# Mutations at the interface of a nanobody and a DUF6451 protein

The target, a DUF6451 domain-containing protein from Schistosoma margrebowiei, possibly shown here as a single domain: MENVESFTYLGSIIDEQGGSDADVKARIGKASTAFLQLKNIWNSKQLSTNIKVRIFNTNVKAVLLYRAETWRTTTTTIKKVQVFINSCLRKILNIHWPDTISNSLLWERTNQLPAEEEIRKRR

The starting nanobody: EVQLQESGGGLVQAGGSLRLSCAASGSIKGALFTGWYRQAPGKQREVVAVIFRGGGPEYVDSVKGRFTISRDNAKNTVYLQMNSLKPEDTAVYYCNVVTDGADPREEWGKGTLVTVSS

The site is mostly helical, spanning target residues Arg27 to Ile41 and Ile51 to Val63, with loop residues including Gln46, Leu47 and Tyr66. All structures and outcomes here come from computation, and no affinity is measured. Numbering runs sequentially along each chain, without an antibody scheme. Every mutation is in the binder, and each step is compared with the parent sequence, the best design up to that point.

## CDR3 and the neighbouring loops

The first step combines Val98Leu, Pro104Leu and Glu106Gln in CDR3, and computed binding goes up. The starting nanobody has no reliable placement, whereas now Leu98 rests against target Gln37 and Leu38, Leu104 meets target Lys30 and Ala34, and Gln106 hydrogen-bonds to the backbone of target Gln37. The leucines plausibly suit this partly nonpolar helix face, though their separate contributions are unknown. All three mutations are kept.

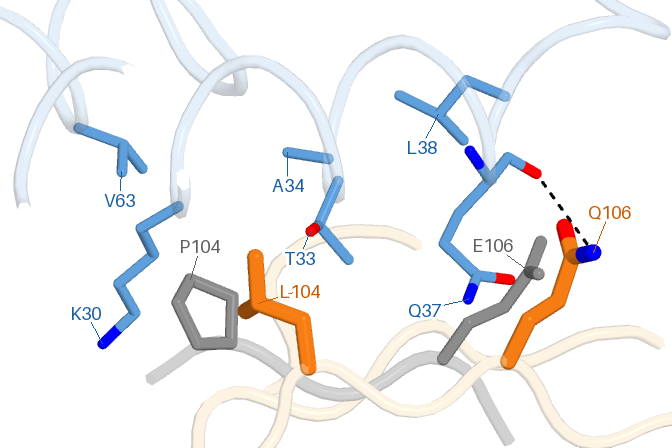
Pro104Leu and Glu106Gln near target Lys30, Ala34 and Gln37, with old side chains gray, new ones orange and target residues blue. These views use one predicted model apiece and draw its polar contacts as dashes; the text follows the consensus of the predictions, so the two can differ.

Leu32Tyr, Gly56Tyr and Leu104Gln together give a far poorer predicted binder. In the parent sequence, Leu32 grazes target Asn59, Gly56 grazes target Arg54, and Leu104 lies against the helix. The variant cannot be placed with confidence, so added bulk and the loss of a nonpolar side chain are both possible causes.

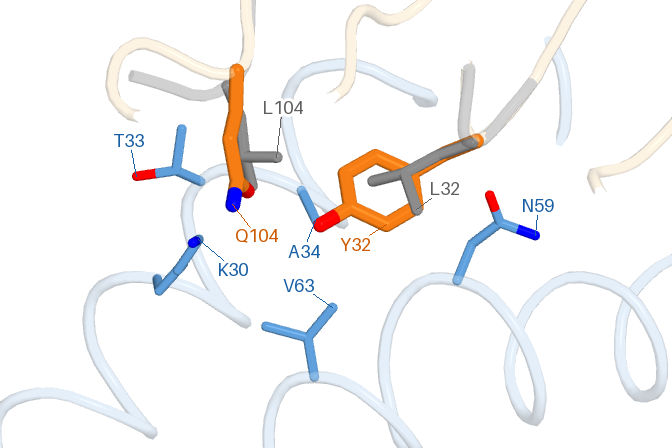
Leu104Gln and Leu32Tyr near target Lys30, Ala34 and Asn59, overlaid on the parent's pose.

With Leu32Ile, Phe52Tyr and Leu98Tyr, computed binding is essentially unchanged. Ile32 still brushes target Asn59, and Tyr52 covers target Arg54 and Ile55 as phenylalanine does. Tyr98 keeps target Gln37 but loses Leu38, while binder Leu104 leaves target Lys30. The set is tolerated but not adopted.

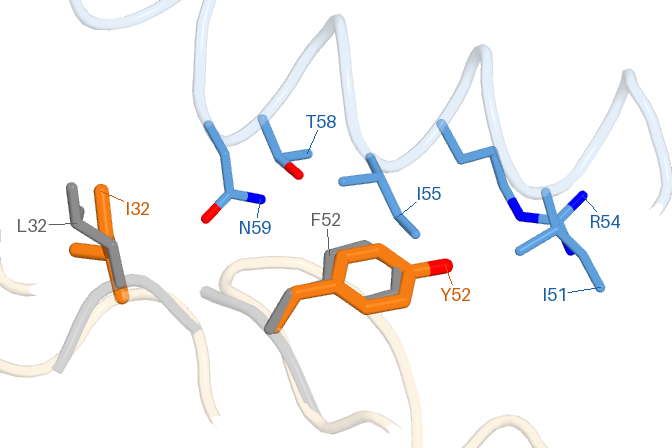
Phe52Tyr and Leu32Ile near target Arg54, Ile55 and Asn59.

Pairing Leu32Ala with Gly56Asp sends computed binding sharply down. The light contacts with target Asn59 and Arg54 give way to an uncertain placement. Aspartate might be expected to suit a nearby arginine, but any such benefit does not rescue this pair.

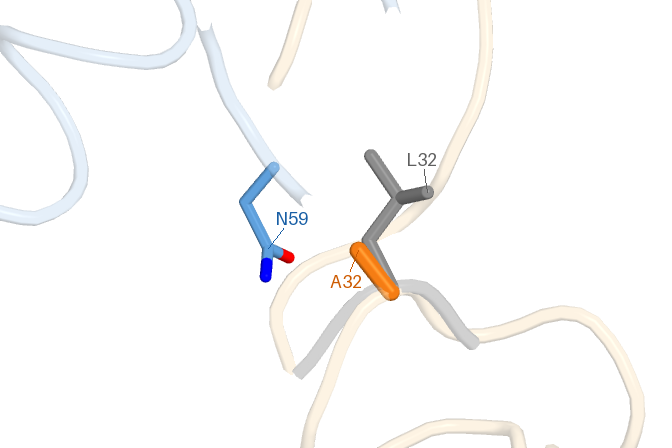
Leu32Ala beside target Asn59, overlaid on the parent's pose.

Ala102Gly alone yields a better predicted binder and is carried forward. Alanine makes no persistent contact, and glycine only skims target Lys30. Binder Leu104 gains target Thr33, while binder Gln106 loses its hydrogen bond. These changes explain little, although a more flexible CDR3 may settle more easily.

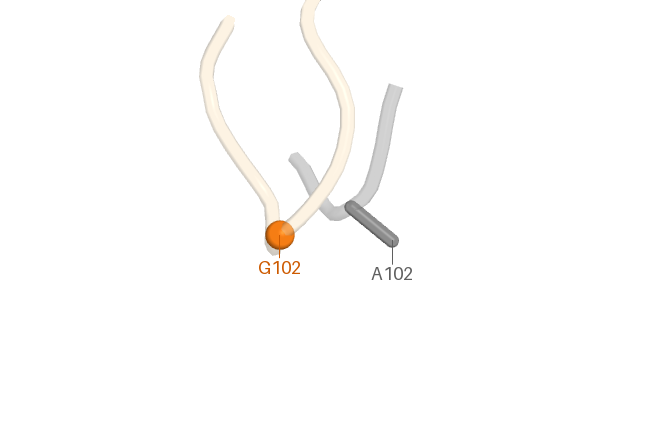
Ala102Gly, with no target residue near enough to be drawn.

## The surface around target Ile55 and Val63

The next step introduces Phe33Leu, Asp100Leu and Asp103Gly, and computed binding goes up substantially. Binder position 33 moves from target Leu38 and Ile41 to Ile55. Position 100 trades a salt bridge with target Lys30 for nonpolar contact with Val63, and Gly103 lightly touches both of these, where aspartate had no stable partner.

Elsewhere, binder Leu32 settles against target Asn59, Phe52 reaches target Thr58, and the Gly102 backbone hydrogen-bonds to target Arg27. Binder Arg53 loses a backbone hydrogen bond to target Thr58, and Leu104 leaves target Lys30 and Thr33. Better nonpolar fit may outweigh the lost polar bonds, but no mutation is isolated. All three join the parent sequence.

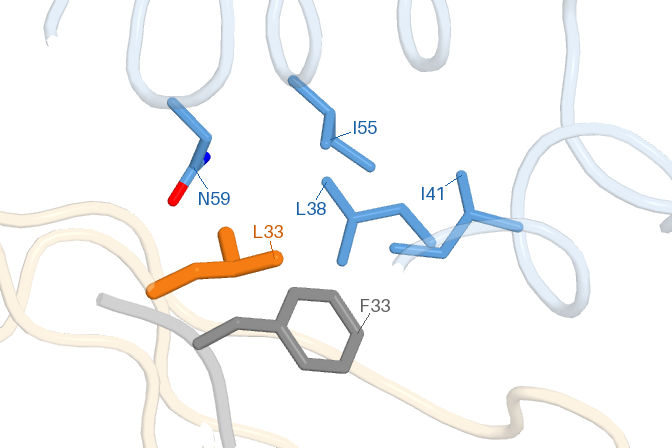
Phe33Leu among target Leu38, Ile41, Ile55 and Asn59.

Leu98Arg, Thr99Tyr and Leu100Tyr make a much poorer predicted binder. Arg98 keeps target Leu38 and adds hydrogen bonds to Gln37 and Asn59, but Tyr100 loses target Val63, and position 99 remains unengaged. The nanobody shifts, and its residues 32, 33 and 52 lose target Asn59, Ile55 and Thr58, respectively. The new hydrogen bonds apparently cannot replace that packing.

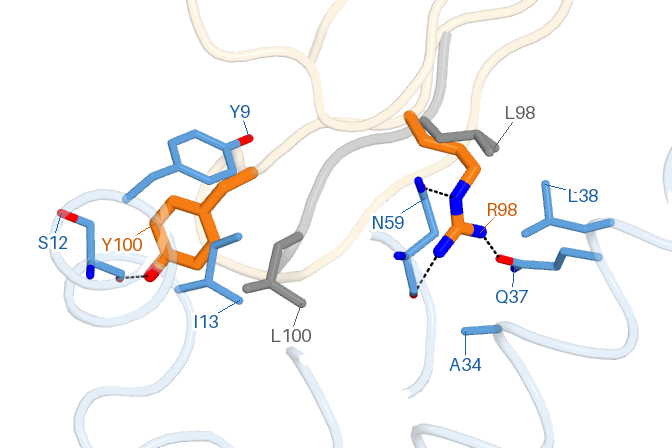
Leu98Arg and Leu100Tyr with target Gln37, Leu38 and Asn59, the parent overlaid on the new pose.

Leu100Ile with Gly102Asp leaves computed binding about level. Asp102 retains the backbone bond to target Arg27 and adds salt bridges to Arg27 and Lys30, while Ile100 only brushes target Asn59, Ala62 and Val63. Binder Tyr37 gains target Ile41, and Phe52 loses target Thr58. Charge pairing may offset looser packing, and the parent sequence stands.

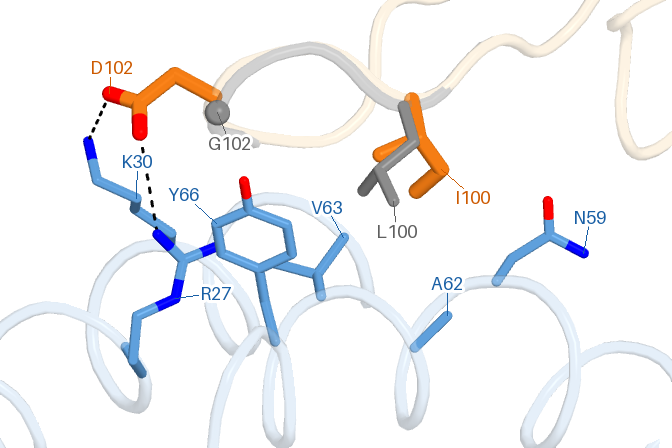
Gly102Asp and Leu100Ile near target Arg27, Lys30 and Val63.

Computed binding drops steeply with Leu33Gly, Gly102Ala and Gly103Ala. No dependable model of the complex emerges. Removing the side chain that meets target Ile55 is a plausible cause, as is restricting the loop near target Lys30 and Val63. Position 102 alone is a weaker explanation, since it has accommodated both alanine and aspartate.

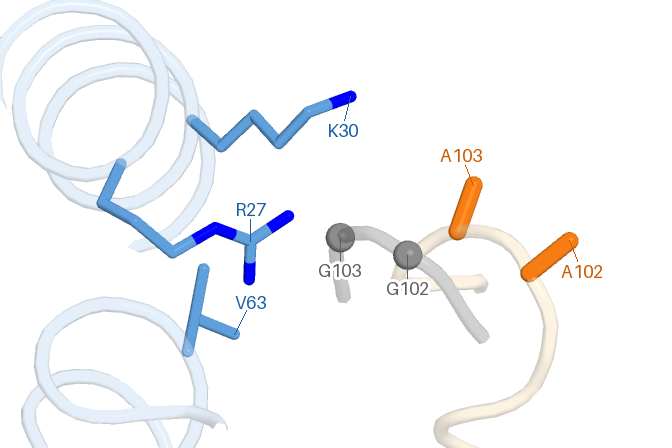
Gly102Ala and Gly103Ala near target Arg27, Lys30 and Val63, overlaid on the parent's pose.

## CDR2 and target Arg54

Gly56Ser and Arg105Ile produce a better predicted binder, and both are retained. Serine turns a glancing contact with target Arg54 into a hydrogen bond, a natural role for a small hydroxyl side chain. Framework Asp61 also gains contact with target Gln46. Position 105 has no lasting contact before or after, so serine offers the more direct explanation, though it is not tested alone.

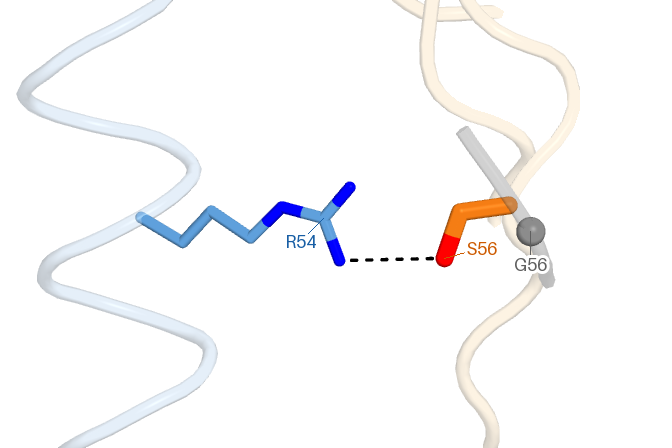
Gly56Ser beside target Arg54.

Phe52Met, Ser56Leu and Gly103Asp bring computed binding far down. Met52 keeps target Arg54 and Ile55 but loses Thr58, and Leu56 gives up the hydrogen bond to Arg54. Asp103 forms a salt bridge with target Lys30, and Gln106 meets target Gln37. However, binder Asp61 loses target Gln46, Leu100 loses target Val63, and Leu104 loses its backbone bond to target Gln37. These scattered losses appear to outweigh the new charge pair.

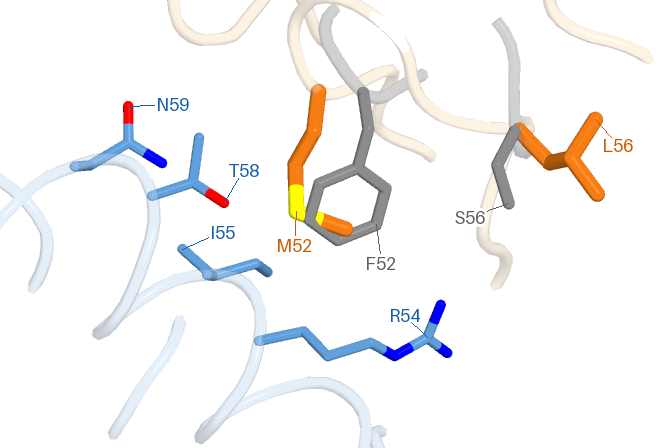
Phe52Met and Ser56Leu near target Arg54, Ile55 and Thr58.

## Target Leu38, Asn59 and the adjoining surface

The variant carrying Leu33Phe, Leu98Phe and Leu104Phe is a far poorer predicted binder. Phe33 adds target Leu38 and Asn59 to Ile55, and Phe98 adds target Ala34 and Asn59 to Leu38. In the parent sequence, Leu104 nestles among target Ala34, Leu38, Asn59 and Val63, with a backbone hydrogen bond to Gln37, whereas Phe104 merely grazes Gln37. The nanobody moves, losing the contacts of Asp61 with target Gln46 and of Gly102 with target Arg27.

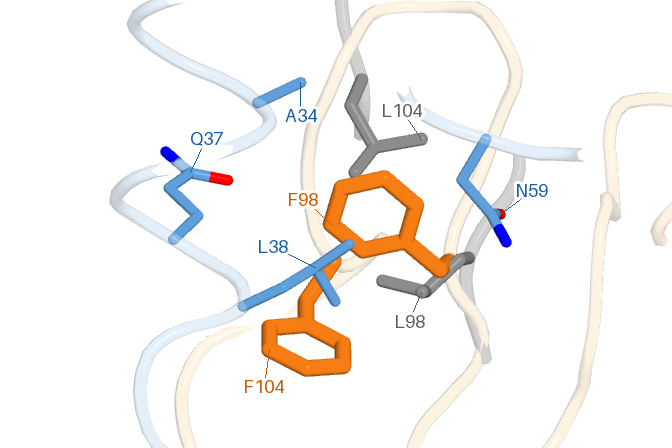
Leu104Phe and Leu98Phe near target Ala34, Gln37 and Leu38, the parent overlaid on the new pose.

Leu104Phe by itself also takes computed binding far down. The ring again only skims target Gln37, and the same Gln46 and Arg27 contacts disappear. Binder Leu33 swaps target Ile55 for Asn59, Leu98 also reaches Asn59, and framework Glu46 hydrogen-bonds to target Gln46. This mutation is therefore sufficient for a large loss, probably because a rigid ring cannot fit where leucine sits.

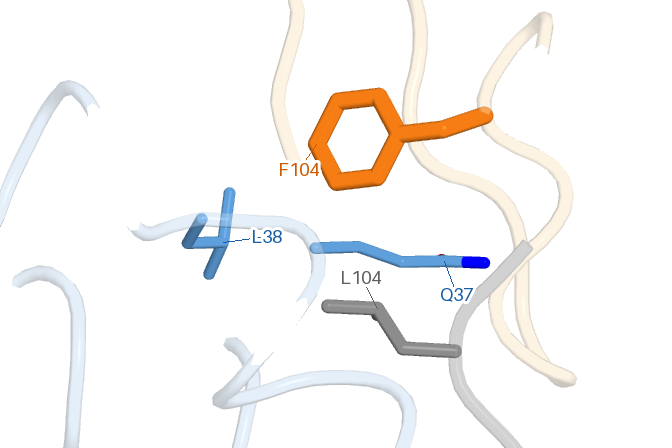
Leu104Phe beside target Gln37 and Leu38, the parent overlaid on the new pose.

Leu98Phe alone gives a poorer predicted binder, though less severely so. Phenylalanine extends from target Leu38 to Ala34 and Asn59, while binder Leu104 loses Leu38 and gains packing against Gln37. The Asp61 and Gly102 contacts again vanish. The ring may compete with Leu104 for space, a cost not evident when tyrosine was tried, with other mutations, in an earlier parent.

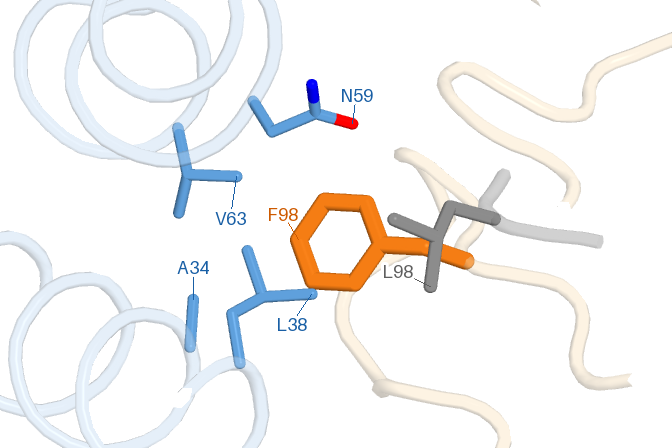
Leu98Phe among target Ala34, Leu38, Asn59 and Val63.

With Leu32Ile, Glu58Trp and Leu98Ile, computed binding falls a long way. The model no longer settles on a trustworthy arrangement. Binder Glu58 normally lies against target Ile51 and forms a salt bridge with Arg54, which tryptophan cannot make. That is a plausible cause, especially as Ile32 was tolerated earlier, but Ile98 could also disturb the contact with target Leu38.

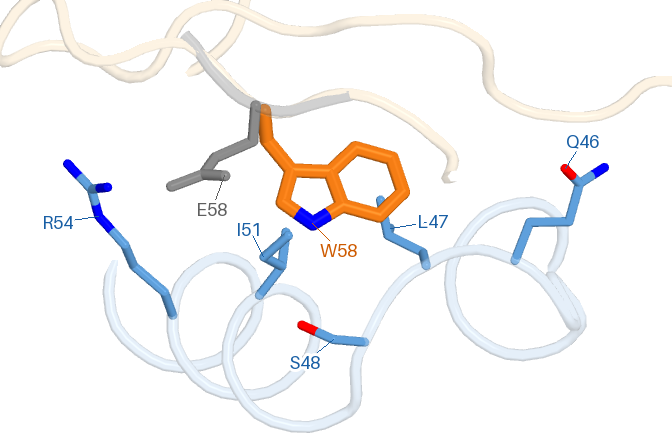
Glu58Trp near target Ile51 and Arg54, overlaid on the parent's pose.

## The assembled interface

The best design is the parent sequence established by Gly56Ser and Arg105Ile: EVQLQESGGGLVQAGGSLRLSCAASGSIKGALLTGWYRQAPGKQREVVAVIFRGGSPEYVDSVKGRFTISRDNAKNTVYLQMNSLKPEDTAVYYCNVLTLGGGLIQEWGKGTLVTVSS

It also carries Phe33Leu, Val98Leu, Asp100Leu, Ala102Gly, Asp103Gly, Pro104Leu and Glu106Gln. It is a far better predicted binder than the start, with a confidently modelled interface.

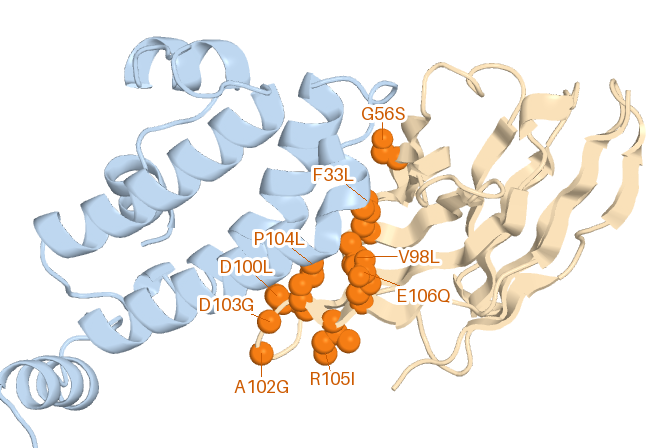
The final complex, with the target pale blue, the binder pale orange and side chains that differ from the start as orange spheres.

The predictions favor medium-sized aliphatic side chains against this target's helices. Binder Leu104 has the clearest support, sitting among target Ala34, Leu38, Asn59 and Val63. Around it, Leu98 meets target Leu38, Leu100 meets Val63 and Tyr66, Leu33 meets Ile55, and Leu32 meets Asn59. Glycines at 102 and 103 suit the loop, whose backbone bonds to target Arg27.

In CDR2, the models favor an aromatic residue at 52 over target Arg54, Ile55 and Thr58, with a small polar Ser56 and an acidic Glu58 engaging Arg54. The framework contributes too: binder Tyr37 and Val47 cover target Ile41, and Val60, Asp61 and Ser62 hold the target's Gln46 loop.

The predictions argue against phenylalanine at 104 and, less strongly, at 98. Combinations that shrink positions 32 or 33 to alanine or glycine, or place bulky residues at 56 or 58, also fare badly. New salt bridges or hydrogen bonds bring no computed gain in the variants where packing at 100 loosens or is lost.